# A nanobody against 50S ribosomal protein L7ae

The target is 50S ribosomal protein L7ae from Acidaminobacter: MNNAFLTLLGFAQKAGKLVAGEDTVHIALKKRKVKLLIVAGDASDNTKDRANQWKASFNVELLDVLDKDTLSQAIGKSNRALIGVVDQGFATQMLKLNRAPETSESEDALVSESPLDADSMEKTGE

The starting nanobody, numbered sequentially rather than by an antibody scheme: EVQLVESGGGLVQAGGSLRLSCVASGITSNSFTMAWYRQPPGNERDWVATIERGILVYADSVKGRFTVSRDNAKNTLYLQMNSLEPEDTATYYCWDLRRRIWGQGTLVTVSS

Structure prediction before any mutation:
Amino acid sequence: MNNAFLTLLGFAQKAGKLVAGEDTVHIALKKRKVKLLIVAGDASDNTKDRANQWKASFNVELLDVLDKDTLSQAIGKSNRALIGVVDQGFATQMLKLNRAPETSESEDALVSESPLDADSMEKTGE
Amino acid sequence: EVQLVESGGGLVQAGGSLRLSCVASGITSNSFTMAWYRQPPGNERDWVATIERGILVYADSVKGRFTVSRDNAKNTLYLQMNSLEPEDTATYYCWDLRRRIWGQGTLVTVSS
Repeated sequence: MNNAFLTLLGFAQKAGKLVAGEDTVHIALKKRKVKLLIVAGDASDNTKDRANQWKASFNVELLDVLDKDTLSQAIGKSNRALIGVVDQGFATQMLKLNRAPETSESEDALVSESPLDADSMEKTGE
Repeated sequence: EVQLVESGGGLVQAGGSLRLSCVASGITSNSFTMAWYRQPPGNERDWVATIERGILVYADSVKGRFTVSRDNAKNTLYLQMNSLEPEDTATYYCWDLRRRIWGQGTLVTVSS
């Protein structure tokens, strides 16, 4: 689950669907582009208070997960405690991965997981 | 050395369908972390769709019309494109996130 979450972060960054850093995230929130806030679990109390304040004032979901190093590395940046996801599709899947038991959420790709394409059953880890 | 090769592009009339393939060679199938992008003539490369362990995310402009799938036995990623429109005209690329490499692209032209 964490690996899939981090991989989706990388894809979202490459797709141009993330904003990172407090000022950049705030601008995107004011434009109502942010669909999900992510704050690092080891972020400062001030940063976490700010994220929760924004969750309430902009009515967006907030994930308090992982740490700055892990999040930053997944998006090819450094020292990022706060990330905004600006695409609903990525946001929805990231939320599902964060809450999901390992079984049902990974199967919702009904067309891509056809019996012909059931690759997750065939491959071992890297 | 890993290479990605797209194929299946061509000329099709609006409303038609095409299936693109991206074959990954020189790799293990367990590094199947790829996405589709497209570059319309004279424009930047745009994200189209992502597949990760059965999780699918589509750009709004193709949602409901395009479907991503994969065949791990063949190390192949597919893009099924239905209800094609002239604005879908572009060179289509696959992207391997883990290795940060692009394929060479396959041209899709949709005529009205």

All structures here are predicted, and every effect comes from comparing computed interfaces, not from measurement.

## The CDR2 and CDR3 loops

If we introduce G54->E into the binder's CDR2, what we see is tighter predicted binding. G54 only grazes target S106, D108 and A109, and E54 makes no lasting contact. The pose shifts, and binder L56 leaves target A109. These contacts do not explain the gain. The variant becomes the template, the best design so far, on which the next substitution is made.

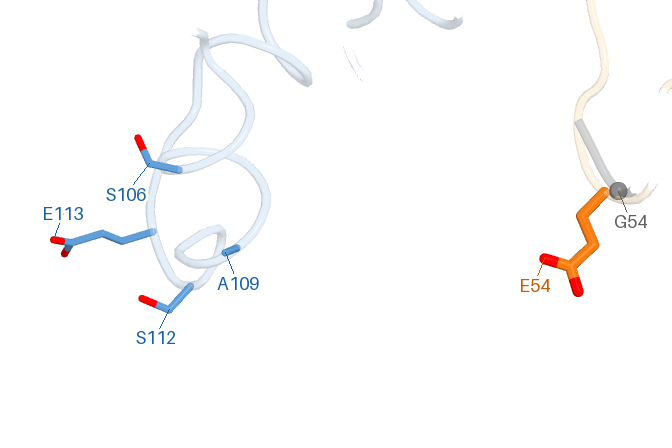
Binder G54->E with target S106, A109, S112 and E113; in the close-ups the old side chain is gray, the new one orange and target residues blue. Dashes in these pictures mark polar contacts in a single prediction; only those that persist from model to model count as bonds in the text.

The L97->K variant, altered in CDR3, has an estimated affinity far lower than the template's. Binder L97 rests against target F11, whereas the lysine variant cannot be placed reliably on the target. An aromatic ring probably offers little to repay the cost of drawing a charged group out of water. Leucine stays.

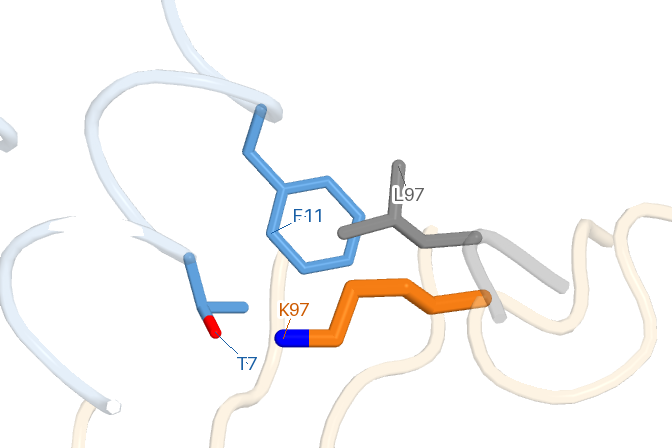
Binder L97->K near target T7 and F11, with the variant laid onto the template's pose.

If V57->I is made in CDR2, binding is likely to be better. V57 lies against target G89 and F90; isoleucine keeps both and also reaches L8 and Q93. As the pose adjusts, binder E52 gains contact with target L8 and binder I55 loses it. The extra methylene group plausibly fills space between the target's helices while preserving valine's branched, nonpolar character. I57 joins the template.

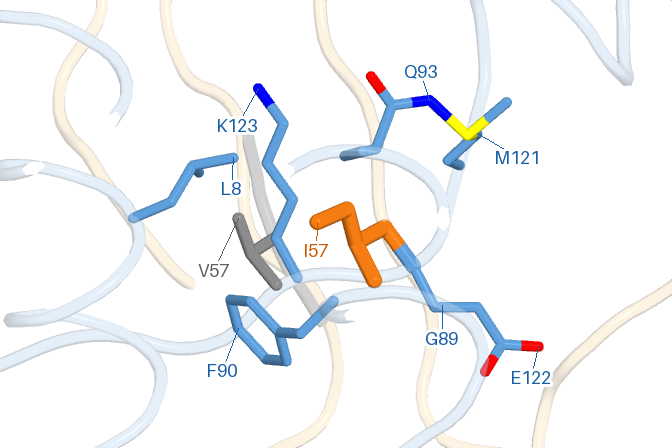
Binder V57->I with target L8, G89, F90, Q93, M121, E122 and K123.

E52->V, also in CDR2, is predicted to strengthen binding. The glutamate touches target T7 and L8, and valine adds F11 to these. This largely nonpolar patch probably suits a compact hydrocarbon side chain better than a carboxylate, although the binder adopts a different pose, so the benefit may not be purely local. V52 is carried forward.

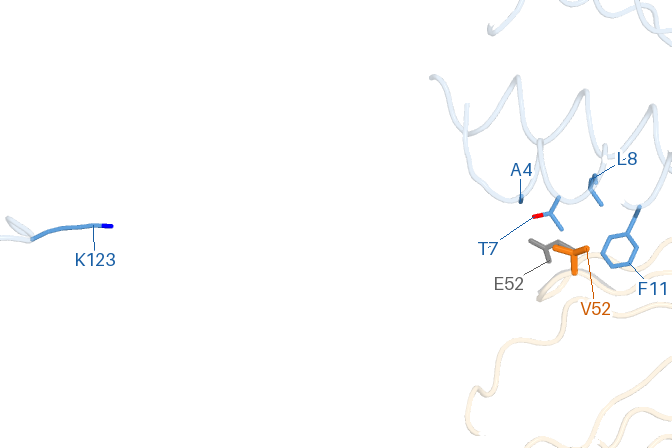
Binder E52->V with target A4, T7, L8, F11 and K123.

## Around target F11 and Q93

If A35->F is applied to the binder's CDR1, predicted binding goes down sharply. The methyl group of A35 already meets target F11, and with phenylalanine no dependable pose emerges. Two aromatic rings can pack well together, but there seems to be no room for a second one here. The template keeps alanine.

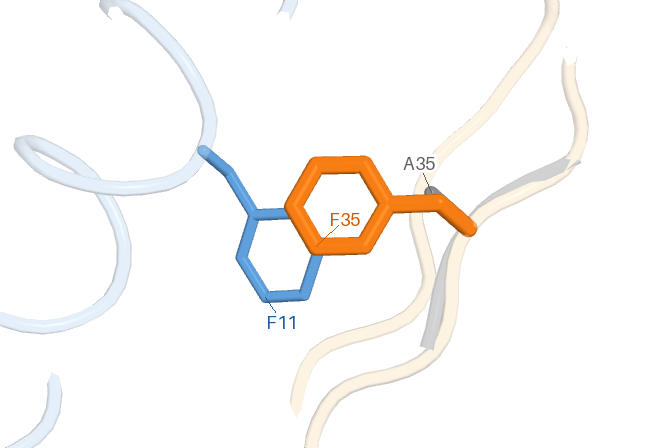
Binder A35->F near target F11, with the variant laid onto the template's pose.

The binder bearing A35->M is expected to engage the target much less tightly than the template does. Methionine extends beyond target F11 to K14 and A15, and binder Y37 gains a hydrogen bond to the backbone of K14. However, the pose moves and binder V52 loses target L8. Even a flexible side chain seems to displace the binder, so added contacts need not mean a better fit. A35 remains.

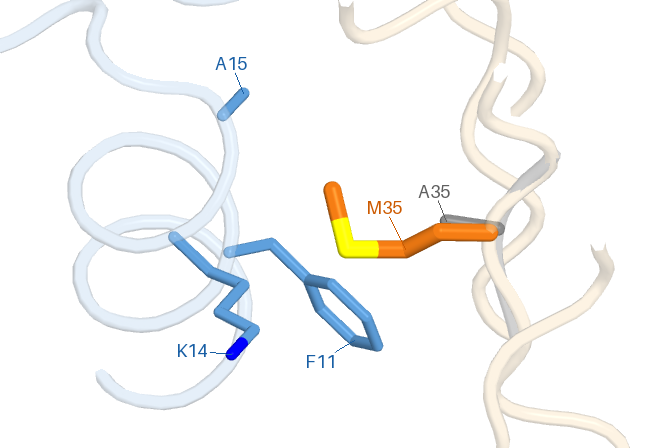
Binder A35->M with target F11, K14 and A15, with the template laid onto the new pose.

If we introduce I55->F in CDR2, we see much looser predicted binding. In the current template, I55 again touches target L8, along with target Q93 and L97. Phenylalanine keeps the latter pair but misses L8. A flat, rigid ring may be unable to follow the surface as the branched chain does, and isoleucine is retained.

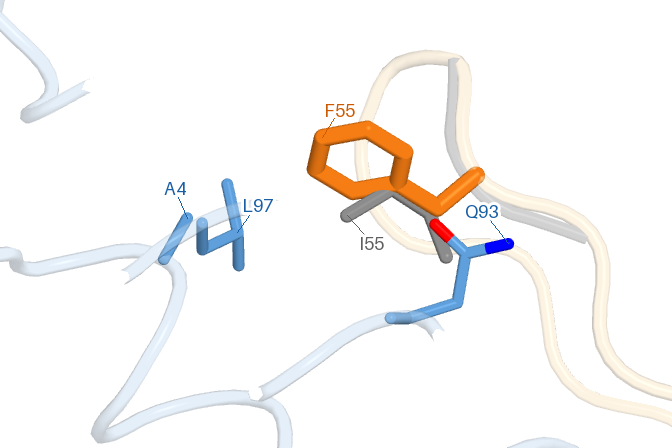
Binder I55->F with target A4, Q93 and L97, with the template laid onto the new pose.

The affinity of the CDR2 variant T50->S is estimated to be well below that of the template. Both residues touch target F11, though the pose shifts, so the contacts alone do not account for the loss. Serine keeps the hydroxyl but lacks threonine's methyl group, which may be needed for a snug fit against the ring. T50 stays.

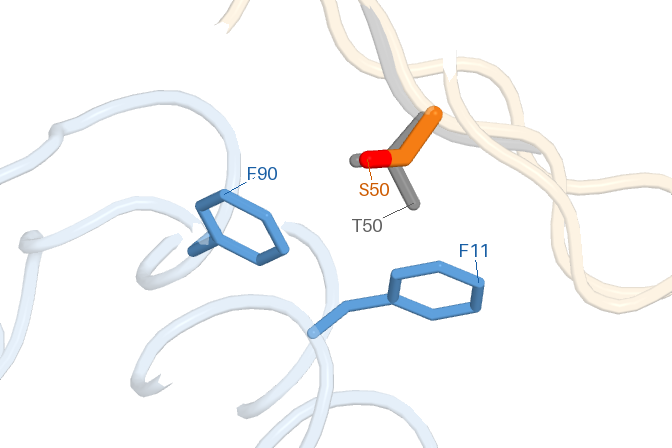
Binder T50->S with target F11 and F90, with the template laid onto the new pose.

If L97->Q is made in the binder, binding is likely to be far poorer. Leucine's contact with target F11 gives way to a complex with no well-defined pose. Glutamine is neutral, so lysine's charge is unlikely to be the whole problem at this position. Both substitutions replace a branched hydrocarbon tip with a polar one, and neither is kept.

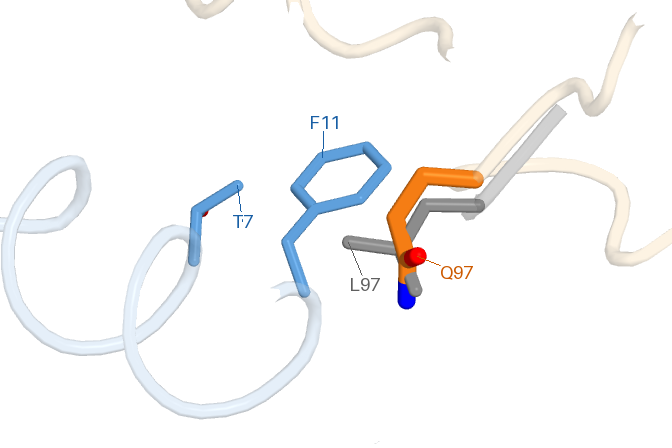
Binder L97->Q near target T7 and F11, with the variant laid onto the template's pose.

I55->T greatly weakens modelled binding. The pose shifts, and threonine touches only target Q93, giving up target L8 and L97. It branches at the same carbon as isoleucine but is shorter and more polar. Taken with the phenylalanine result, this suggests that the position needs both nonpolar reach and a suitable shape. I55 is preserved.

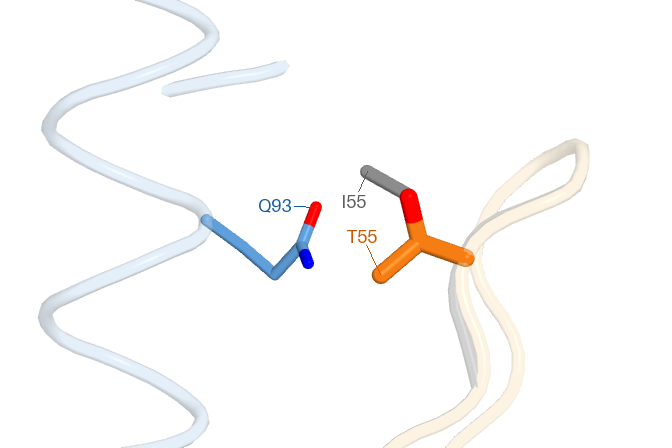
Binder I55->T with target Q93, with the template laid onto the new pose.

If T50->N is applied to the binder, predicted binding falls steeply. Asparagine keeps threonine's contact with target F11 and adds F90 in a shifted pose. This sets a polar amide against aromatic side chains, probably a poor exchange for threonine's methyl group, which serine also lacks. The template is unchanged.

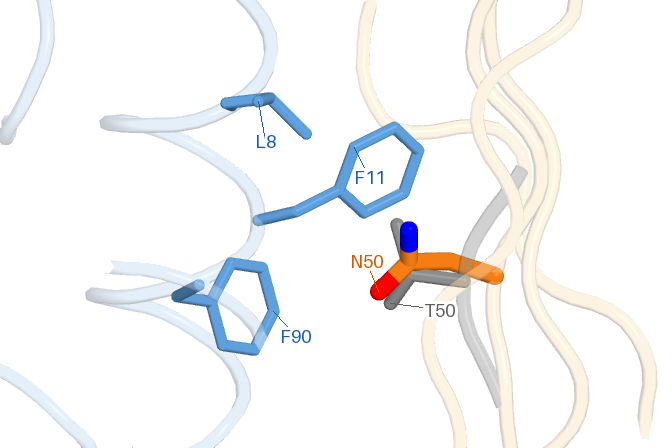
Binder T50->N with target L8, F11 and F90, with the template laid onto the new pose.

The binder bearing A35->I is predicted to hold the target far less tightly than the template does. Alanine sits against target F11, but the isoleucine variant finds no convincing pose. Aromatic, flexible and branched replacements have now all fared badly despite being nonpolar, which points to size as the limit. Alanine stays.

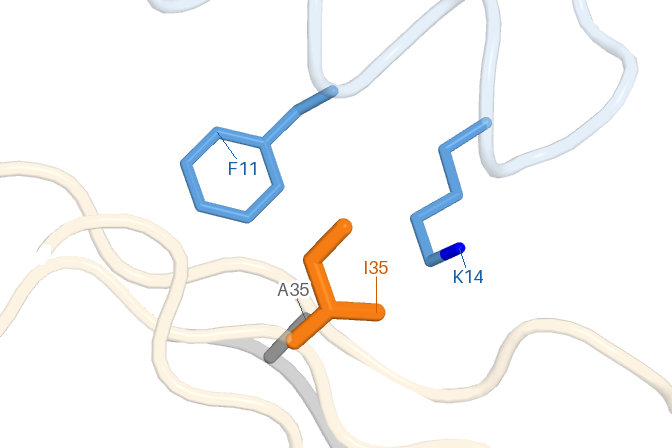
Binder A35->I near target F11 and K14, with the variant laid onto the template's pose.

If we introduce I57->T, the prediction is much looser binding. Binder I57 spans target L8, G89, F90 and Q93, whereas the threonine variant has no trustworthy pose. Threonine is close in shape to the original valine, with a hydroxyl in place of a methyl group. The series suggests that this site rewards nonpolar bulk, at least up to isoleucine, which is retained.

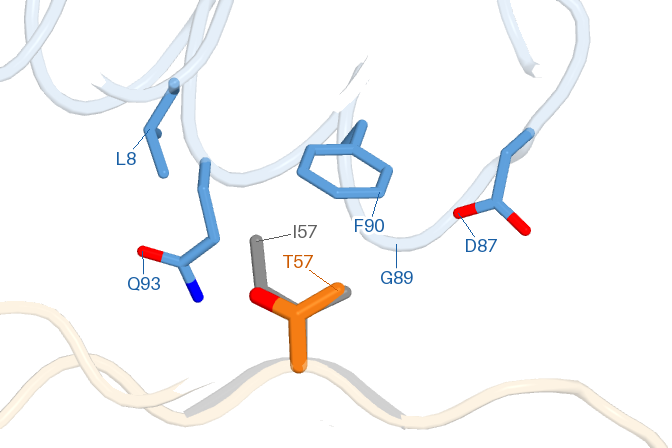
Binder I57->T near target L8, D87, G89, F90 and Q93, with the variant laid onto the template's pose.

## Along the helix carrying target T7 and F11

The T33->D variant, altered in CDR1, has a higher estimated affinity than the template. T33 touches target F11, and aspartate touches T7 as well. The pose shifts: binder Y37 packs against target A15 and hydrogen-bonds to its backbone, binder R53 reaches target A4, and binder D60 no longer lies near the like charge of target D87. Aspartate forms no salt bridge, so the gain may come from this reseating rather than from its charge. D33 enters the template.

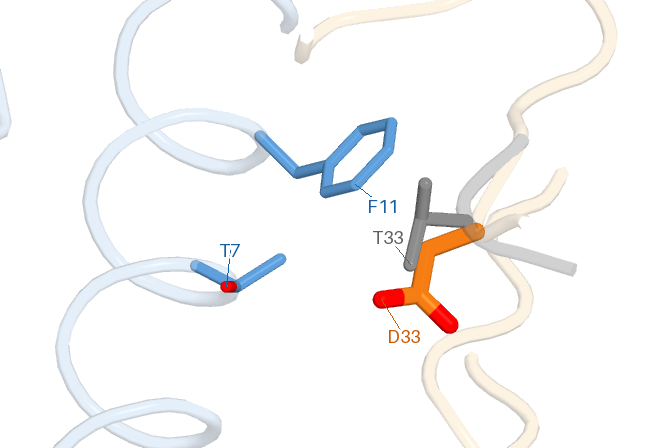
Binder T33->D with target T7 and F11.

If T50->R is made, binding is likely to be much poorer. Threonine fits against target F11, while arginine leaves the binder's placement uncertain. A long, charged side chain is presumably hard to accommodate beside the ring. With smaller, amide-bearing and charged replacements all disfavored, T50 remains.

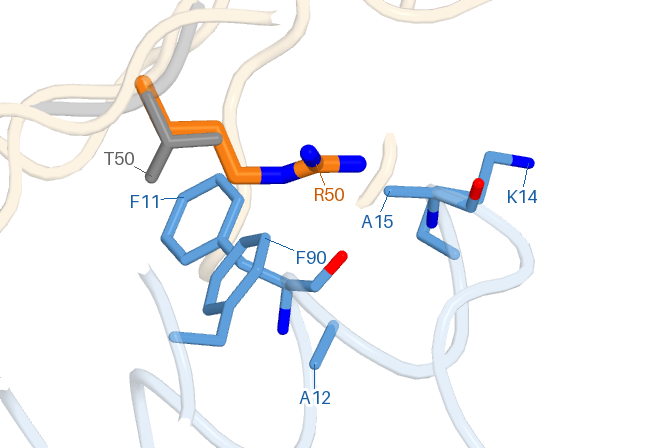
Binder T50->R near target F11, A12, K14, A15 and F90, with the variant laid onto the template's pose.

L97->I in the binder markedly weakens predicted binding. Leucine now covers target G10 and F11, whereas isoleucine touches T7 and F11. In the shifted pose, binder W47 gains target F11, binder I57 gains target L8, and binder D60 forms a salt bridge with target K17. But binder D33 loses T7 and F11, and binder A35 also loses F11. Moving the branch point seems enough to unsettle the packing around the ring, so the position appears to need leucine's shape as well as its nonpolar character. Leucine is kept.

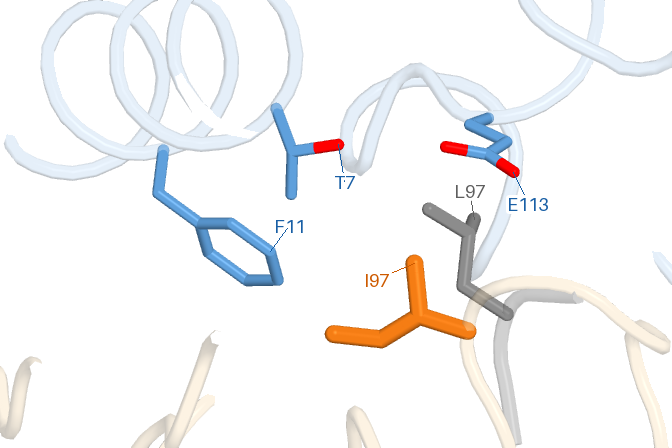
Binder L97->I with target T7, F11 and E113, with the template laid onto the new pose.

If D33->A is applied to the binder, predicted binding stays about flat. Alanine keeps target F11 but not T7. As the pose shifts, binder R53 loses target A4, binder L97 loses target G10, binder W95 gains target P115, and binder D60 returns to the vicinity of target D87. Neither the carboxylate nor the separation of those like charges therefore seems essential. The earlier gain may owe more to removing threonine, whose early branching both aspartate and alanine lack. The template keeps D33.

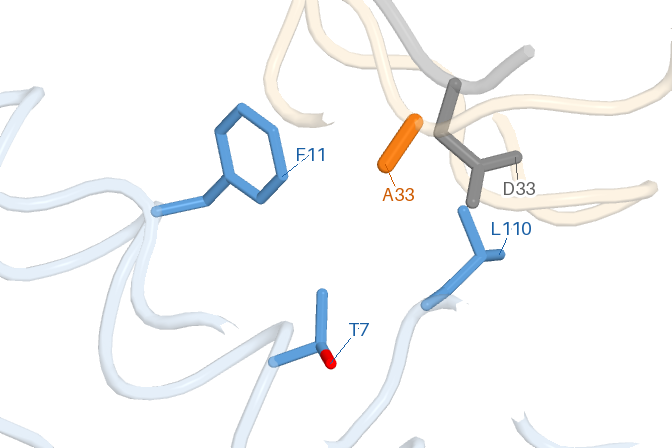
Binder D33->A with target T7, F11 and L110, with the template laid onto the new pose.

## The complete interface

The best design combines T33->D, E52->V, G54->E and V57->I. Its interface is modelled with confidence, and its predicted binding is far better than that of the starting nanobody.

Its sequence is: EVQLVESGGGLVQAGGSLRLSCVASGITSNSFDMAWYRQPPGNERDWVATIVREILIYADSVKGRFTVSRDNAKNTLYLQMNSLEPEDTATYYCWDLRRRIWGQGTLVTVSS

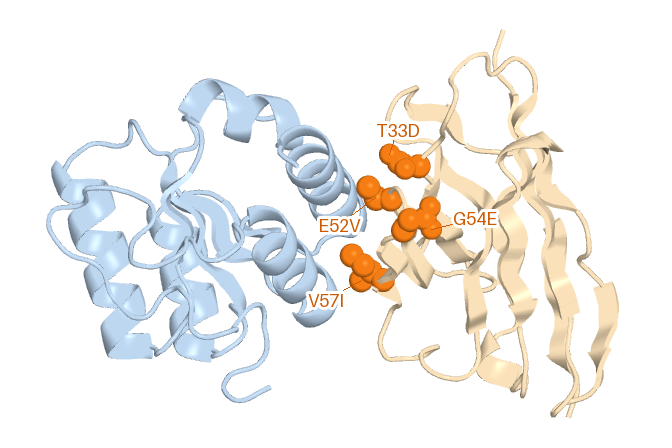
The whole final complex, with the target pale blue, the binder pale orange and side chains that differ from the start as orange spheres.

The predictions favor a close, largely nonpolar enclosure for target F11, formed by binder positions 33, 35, 50, 52, 95 and 97. Among the residues tried, they favor tiny alanine at 35, threonine at 50, valine at 52 and leucine at 97. Position 33 is more tolerant, with aspartate and alanine performing similarly.

Beside this center, the predictions favor branched aliphatic side chains: binder I55 against target Q93 and L97, and binder I57 against target G89, F90 and Q93. Glutamate is preferred to glycine at binder position 54, without a direct contact to explain it.

Aromatic binder residues complete the modelled interface. W95 and W102 pack against target K14, W47 meets target A15, K17 and F90, and Y37 hydrogen-bonds to the backbone of target K14 and A15. None is varied here, so their individual importance is untested.

The predictions disfavor added bulk at binder position 35, polar replacements at 55, 57 and 97, a phenyl ring at 55, and even conservative changes at 50 and 97. They favor preserving the fit around target F11 over collecting extra contacts that disturb it.